Biochemist: The target is a PhoU domain-containing protein from Gemmatimonadota, possibly just one domain: MVDLLATLQPMARDPRLLLEMARQARGMLSGALDAFVRGDGALGRDICRRDDSVDALNRSVFRILLTHMMENPHIIGAAMELFLVSRNLERVADLATNIAEDVVFVVEGKTIKHHAEG

The starting nanobody, numbered sequentially along its chain, is: QVQLVESGGGSVQAGGSLRLSCAASGTTYGISAMGWFRQAPGKEREGVAALLPFLGVIYYADSVKGRFTVSLDNAKNTVYLQMNSLKPEDTALYYCAAKVRRPGGGRSRPKPAYWGQGTQVTVSA

In silico complex, binder last:
Amino acid sequence: MVDLLATLQPMARDPRLLLEMARQARGMLSGALDAFVRGDGALGRDICRRDDSVDALNRSVFRILLTHMMENPHIIGAAMELFLVSRNLERVADLATNIAEDVVFVVEGKTIKHHAEG
Amino acid sequence: QVQLVESGGGSVQAGGSLRLSCAASGTTYGISAMGWFRQAPGKEREGVAALLPFLGVIYYADSVKGRFTVSLDNAKNTVYLQMNSLKPEDTALYYCAAKVRRPGGGRSRPKPAYWGQGTQVTVSA
Repeated sequence: MVDLLATLQPMARDPRLLLEMARQARGMLSGALDAFVRGDGALGRDICRRDDSVDALNRSVFRILLTHMMENPHIIGAAMELFLVSRNLERVADLATNIAEDVVFVVEGKTIKHHAEG
Repeated sequence: QVQLVESGGGSVQAGGSLRLSCAASGTTYGISAMGWFRQAPGKEREGVAALLPFLGVIYYADSVKGRFTVSLDNAKNTVYLQMNSLKPEDTALYYCAAKVRRPGGGRSRPKPAYWGQGTQVTVSA
């Protein structure tokens, strides 16, 4: 990990995107489970709306890593490990969203639509 | 295509019991939630009880807790709603509904919900 960060120095200067993704994905998972326990459809809908933010962060991470790999092919292996971290955080947000959708379904009898940012 | 067929509705007197069945057939993608809803004349449809297999839990509306029980027969791919201590307020058309599990990818595509035709439950005073 330390060698990976040194190899990707521009990414190491701004690790906030991955840290923010982790914070948001964790909050969404906690919120979705809360919505289930309380039967709170409104919170469930709010969690579903937050997924767009995690998607945007994932796209930003991908663009940054791609740019660095094109400039320096020697870092491709390290950059792919960071992209896998970003992808796994997005999958946590997806799972939280699935839980939240199910809460809204059972409480309100509705299927809520997710809208990706264009 | 998922098909849901309800049965077991009918008329009973208050305090009686009924058991509804919902047989599912069709898709191999898996069900993320399956539950019972009801709609009385002139009222909005409401959720009654649901199985959430991903979480391994069962949801009940407050109005039916302790009186209604959901169960599943995996061998028959059938979910049941046991309704005990029925009240006239439970009179409604009861629907089975299911959501298929999202196959992954696009969040802009809503997951479809499938609905049965409904089965009438009438509880007389």

Where does it sit?

Structural biologist: On a largely helical surface. Its CDR2 covers target F36, I99 and V106, several side chains gather around target F105, and CDR3 arginines pair with target acids. Every structure, gain, loss and tie here is a computational estimate, not a measurement.

Biochemist: Binder R107, in CDR3, forms salt bridges with target D51 and D55. How does R107K fare against the template, our best design so far?

Structural biologist: About equally, by prediction. Lysine keeps the charge but only grazes those aspartates, so the bridges seem dispensable.

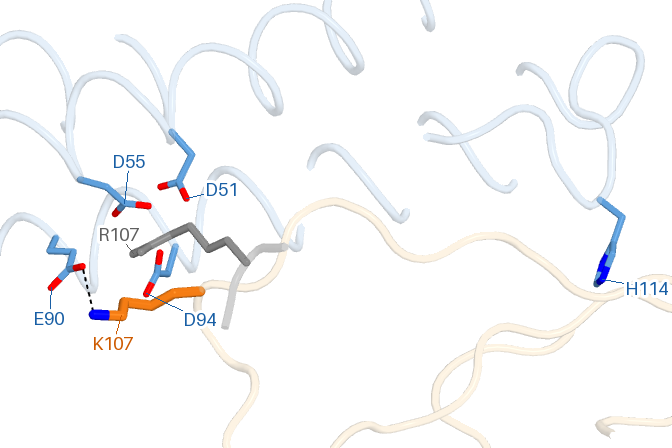
R107K near target D51 and D55, with the old side chain gray, the new one orange and target residues blue. Throughout, dashed lines are the polar contacts of just the one model drawn; a bond that most other predictions lack is treated as absent in the text.

Biochemist: Binder A98, in CDR3, brushes target F105. True or false: A98V would cost predicted binding.

Structural biologist: False; it is predicted to hold. Valine hardly reaches F105 either. The pose shifts, and gains at binder Y59 may offset losses at binder A33 and L55.

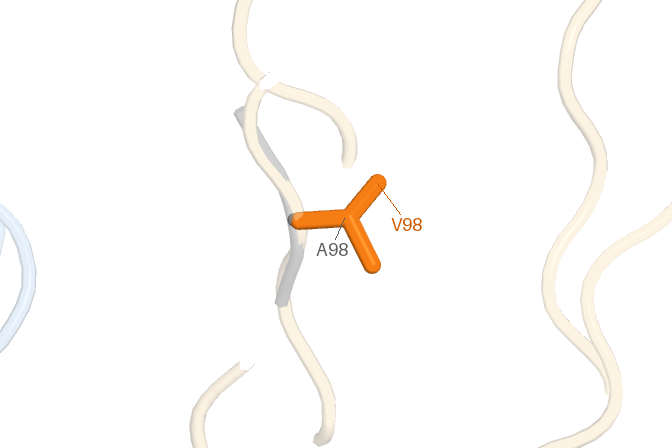
A98V, with the old binder laid onto the new pose and no target residue close enough to draw.

Biochemist: Its neighbour A97 rests against target F105. Would you expect A97Q to destabilise the complex?

Structural biologist: Yes, it is likely destabilised. No reliable pose emerges; a longer, polar side chain probably fits poorly against that ring.

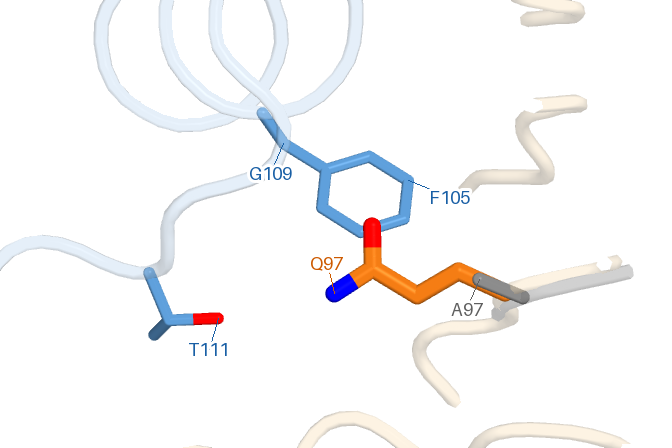
A97Q laid onto the earlier pose, near target F105, G109 and T111.

Biochemist: Binder L55, in CDR2, contacts target F36 and I99. Is L55V expected to increase affinity?

Structural biologist: Yes, an increase is expected, and it becomes the template. Valine merely skims target L33, but the binder shifts: its Y59 meets target F36 and G39, and its R102 hydrogen-bonds to target N98, though its A33 leaves target F105. The benefit may come from this reseating.

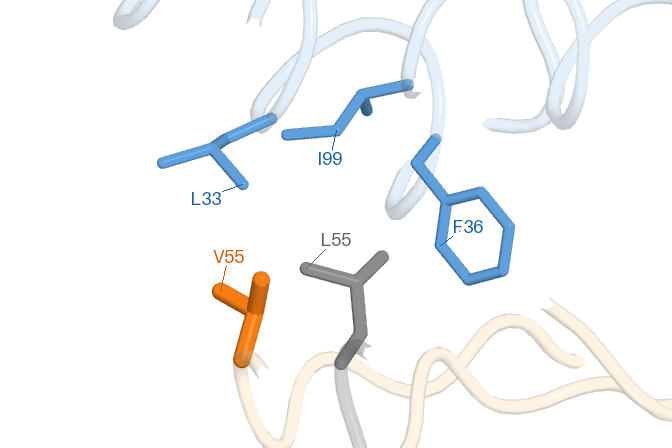
L55V near target L33, F36 and I99.

Biochemist: Binder L52, also in CDR2, lies against target F36 and D102. Is L52Y predicted to bind worse than the template?

Structural biologist: Yes, far worse, with no dependable pose. The rigid ring may be too bulky there.

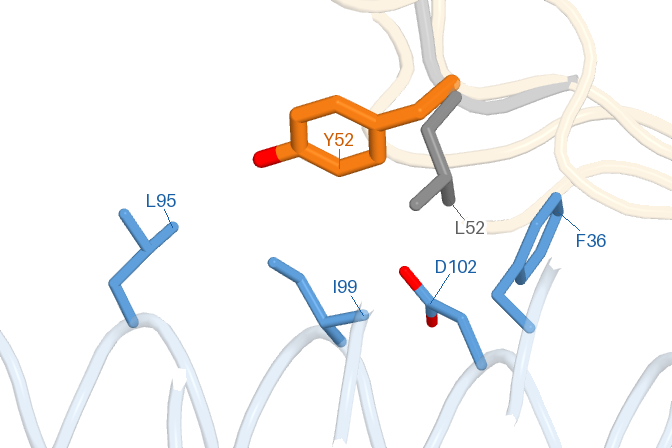
L52Y laid onto the earlier pose, near target F36, I99 and D102.

Biochemist: Would L52R, replacing that same leucine, bind better or worse in the model?

Structural biologist: Worse in the model, again without a convincing pose. Arginine could in principle pair with target D102, but both swaps suggest this spot prefers a compact hydrophobic residue.

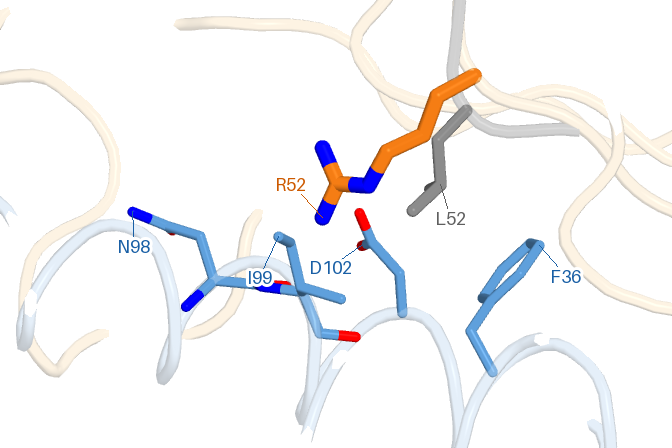
L52R laid onto the earlier pose, near target F36, N98 and D102.

Biochemist: Binder A50, in CDR2, touches target V106. How does A50Y compare with the template?

Structural biologist: It is predicted to fare worse, and its placement is uncertain. There is probably too little room for a ring.

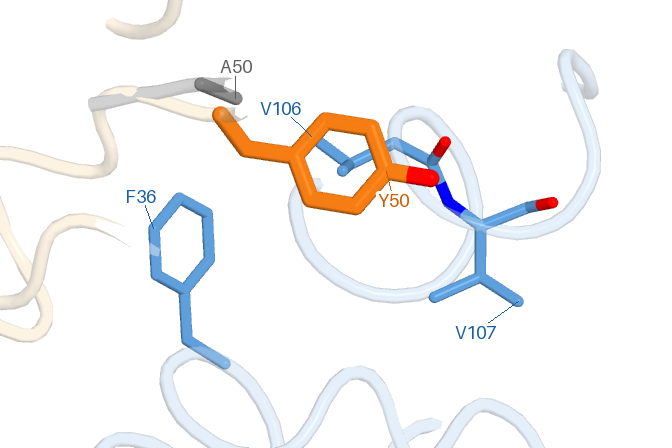
A50Y laid onto the earlier pose, near target F36, V106 and V107.

Biochemist: True or false: A50V, a smaller change at that contact, would cost predicted binding.

Structural biologist: True, the predicted loss is large, with no trustworthy pose. Even two added methyl groups seem too much, though size alone cannot explain why valine does worse than tyrosine.

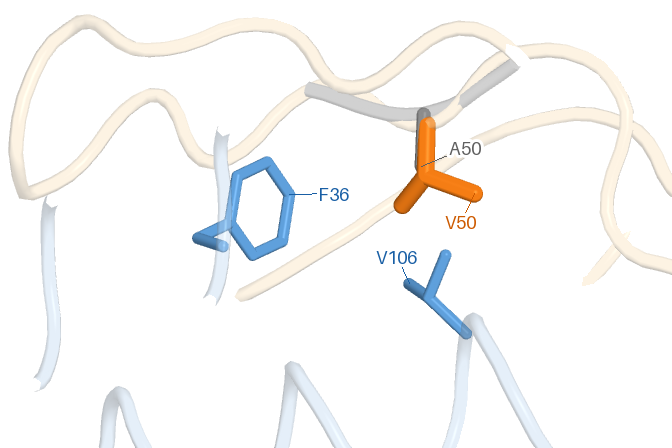
A50V laid onto the earlier pose, near target F36 and V106.

Biochemist: Binder V57, in CDR2, sits on target F36 and V37. Would you expect V57Y to destabilise the complex?

Structural biologist: Yes, it probably does. The model finds no firm placement, perhaps because tyrosine crowds a patch that valine already fills.

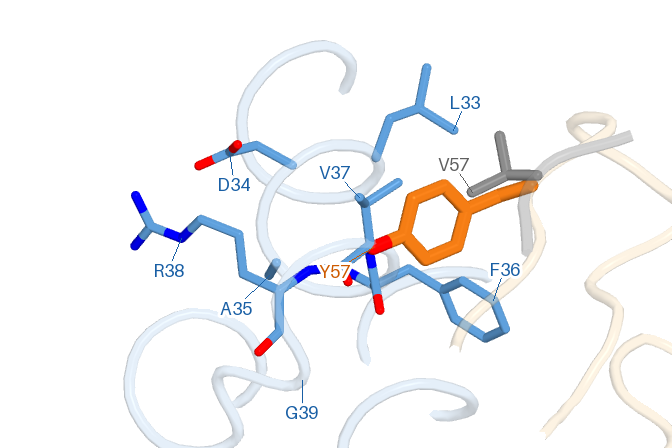
V57Y laid onto the earlier pose, near target L33, F36 and V37.

Biochemist: Binder P110, in CDR3, leans on target K113. Is P110D expected to raise affinity?

Structural biologist: Yes, a rise is expected, so it joins L55V in the template. The aspartate makes no lasting target contact. However, binder R107 now pairs with target E101, and the backbone of binder S108 hydrogen-bonds to target N98, while binder R102 loses both partners. Removing proline plausibly lets the loop resettle.

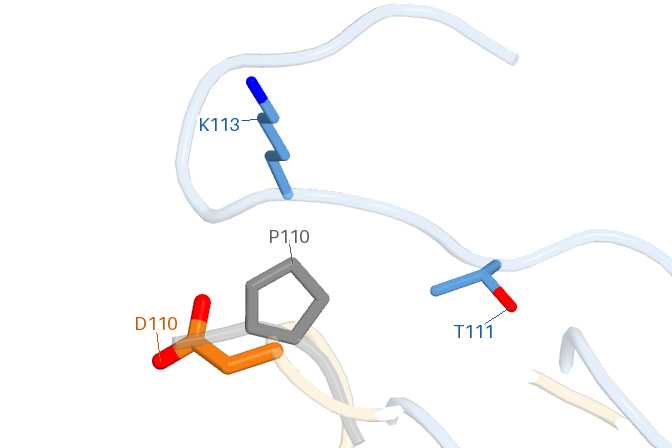
P110D near target T111 and K113.

Biochemist: Next door, R109 touches target E101 and H114, with a backbone hydrogen bond to E101. Is R109P a worse binder by prediction?

Structural biologist: Yes, predicted worse. Proline keeps no stable target contact, the pose moves, and binder R107 and S108 lose their bonds to target E101 and N98, despite new polar contacts elsewhere. Proline lacks a backbone NH and restricts the loop, which probably disrupts this network.

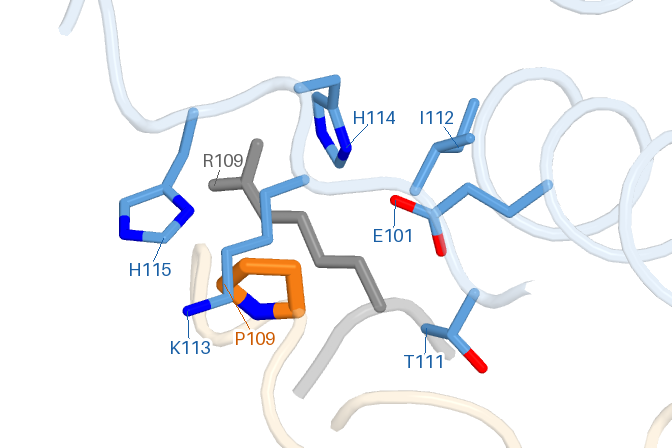
R109P near target E101, K113 and H114.

Biochemist: Binder G35, in CDR1, only just reaches target V106. Would G35K be predicted to bind better or worse?

Structural biologist: Far worse, by prediction, with no credible pose. A long, charged side chain probably has nowhere to go beside this hydrophobic surface.

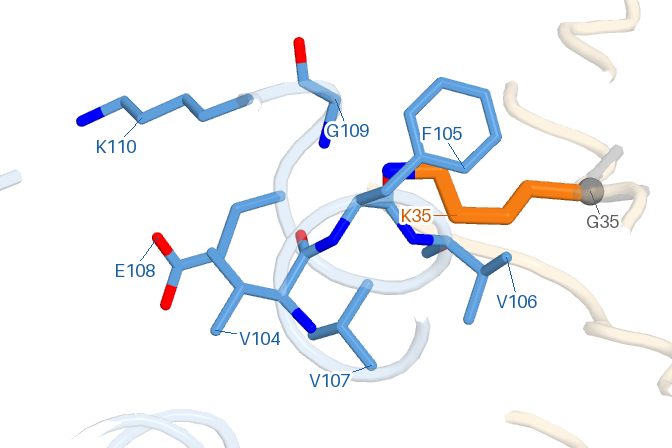
G35K laid onto the earlier pose, near target F105 and V106.

Biochemist: Binder A113, in CDR3, contacts target F105. How does A113V fare?

Structural biologist: Better, the model says, and the swap is carried forward. Valine stays on F105 and presumably covers more of it. Binder F37 regains that ring and binder K99 forms a salt bridge with target D102, although a few other contacts lapse.

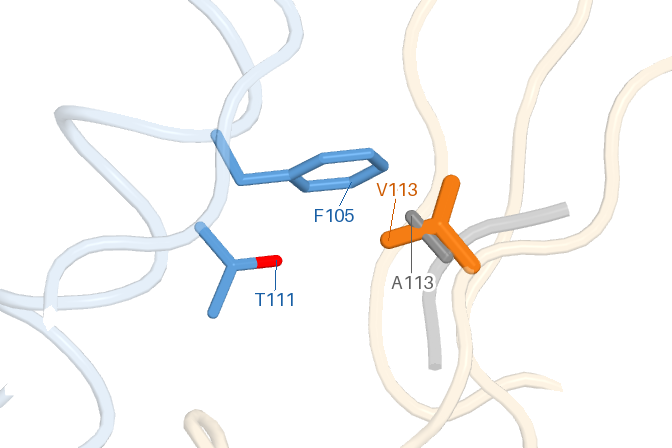
A113V near target F105 and T111.

Biochemist: Binder S32, in CDR1, has no consistent partner on the target. True or false: S32Q would cost predicted binding.

Structural biologist: False; predicted binding is retained, and the template stays. Glutamine hydrogen-bonds to target D102, but that may barely repay the cost of displacing water.

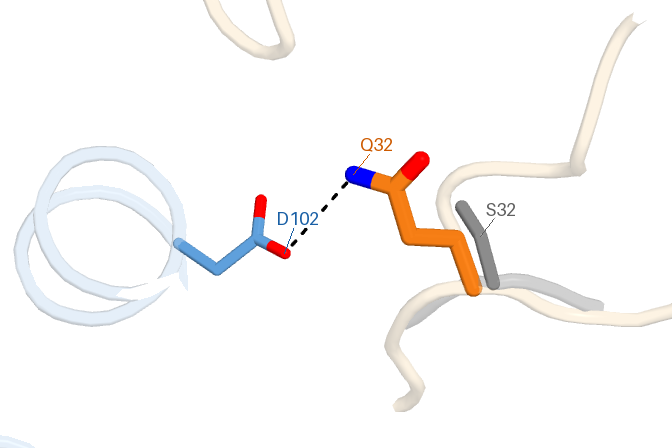
S32Q near target D102.

Biochemist: Binder R107 now lightly touches target D51, T97, N98 and E101. Would you expect R107L to destabilise the complex?

Structural biologist: Yes, the predicted destabilisation is large. Leucine settles on target L95, the pose shifts, and binder G106 and S108 lose contacts with target N98. Since lysine was tolerated earlier, positive charge probably helps position the loop on this acidic surface.

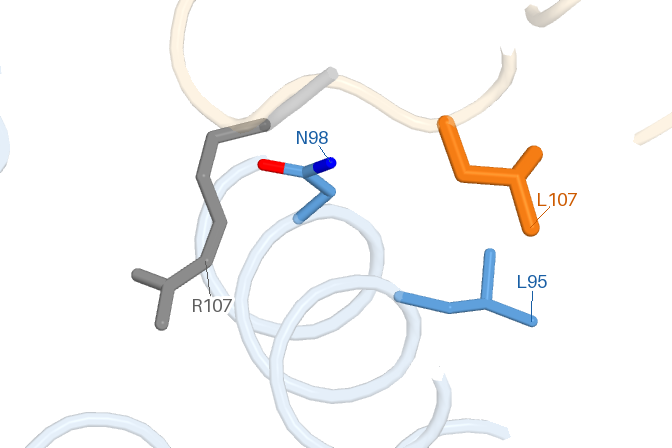
R107L near target L95 and N98, with the old binder laid onto the new pose.

Biochemist: Binder A33, in CDR1, rests on target F105. Is A33L expected to increase affinity?

Structural biologist: Yes, a gain is expected, and this becomes the template. Leucine spans target F36, D102, F105 and V106, and binder W115 also meets F105. It appears to fill spare space between the two phenylalanines, outweighing a few lost contacts.

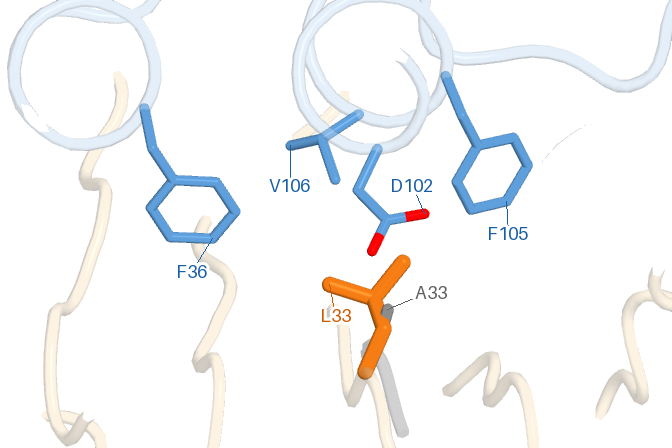
A33L among target F36, D102, F105 and V106.

Biochemist: Binder A50 now touches both target F36 and V106. Is A50L predicted to bind worse than this template?

Structural biologist: Yes, far worse, and no pose is secure. All three larger replacements lose ground, suggesting that alanine already fills the space.

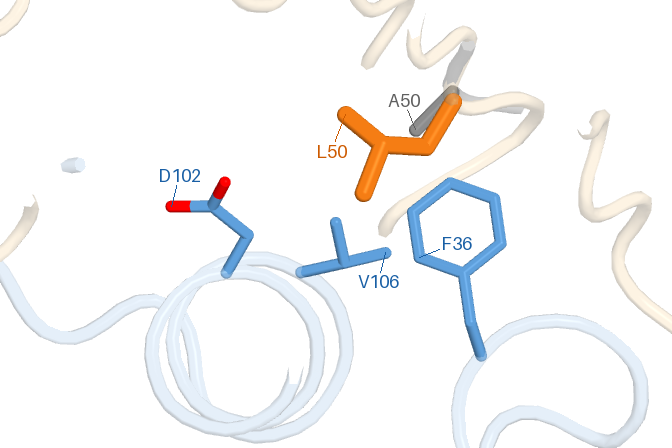
A50L near target F36, D102 and V106.

Biochemist: Binder R109 holds target E101 through packing, a salt bridge and a backbone hydrogen bond. Would R109H be predicted to bind better or worse?

Structural biologist: Neither; about the same in the model, so arginine stays. Histidine keeps the backbone bond, hydrogen-bonds to E101 in place of the salt bridge, and contacts target I112 and K113. Taken with the proline result, this suggests the backbone bond matters more than the charge.

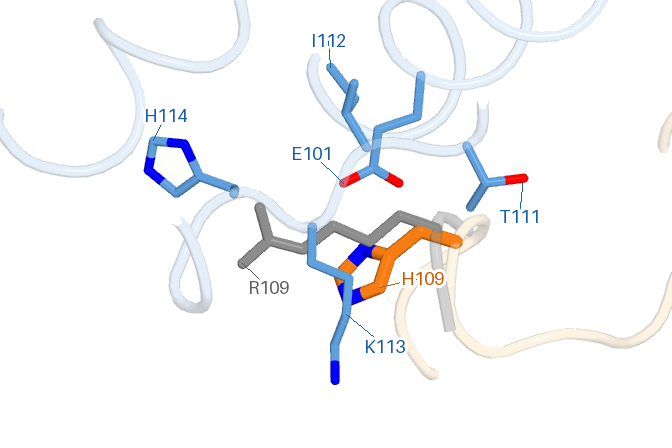
R109H near target E101, I112 and K113.

Biochemist: Which design is best overall?

Structural biologist: The one carrying A33L/L55V/P110D/A113V: QVQLVESGGGSVQAGGSLRLSCAASGTTYGISLMGWFRQAPGKEREGVAALLPFVGVIYYADSVKGRFTVSLDNAKNTVYLQMNSLKPEDTALYYCAAKVRRPGGGRSRDKPVYWGQGTQVTVSA

It is predicted to bind far better than the starting nanobody, though confidence in its interface is only moderate.

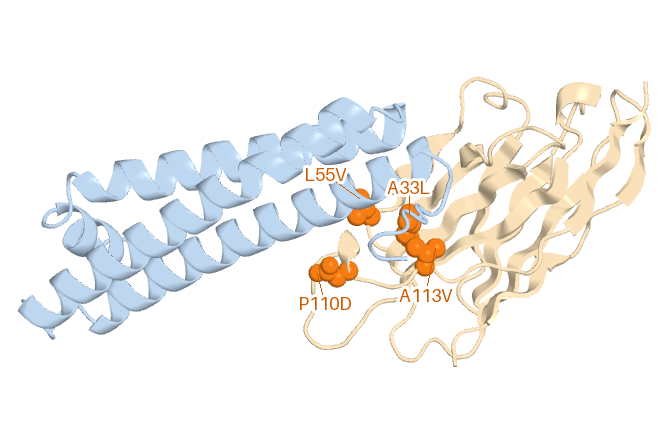
The final complex, with the target pale blue, the binder pale orange and the changed side chains as orange spheres.

Biochemist: What does this target want from a binder?

Structural biologist: The predictions favor closely fitted hydrophobic cover over target F36, F105 and V106. On the binder, that means leucine at 33 and 52, valine at 57 and 113, and aromatic support from F37, Y59 and W115. Valine at 55 and aspartate at 110 seem to help indirectly, through the pose and the loop.

Along target N98, E101 and D102, they favor a polar CDR3: K99 paired with the aspartate, a positive residue at 107, and backbone hydrogen bonds from G106, S108 and position 109.

They argue against enlarging binder G35, A50 or A97, placing bigger side chains at 52 or 57, and putting leucine at 107 or proline at 109.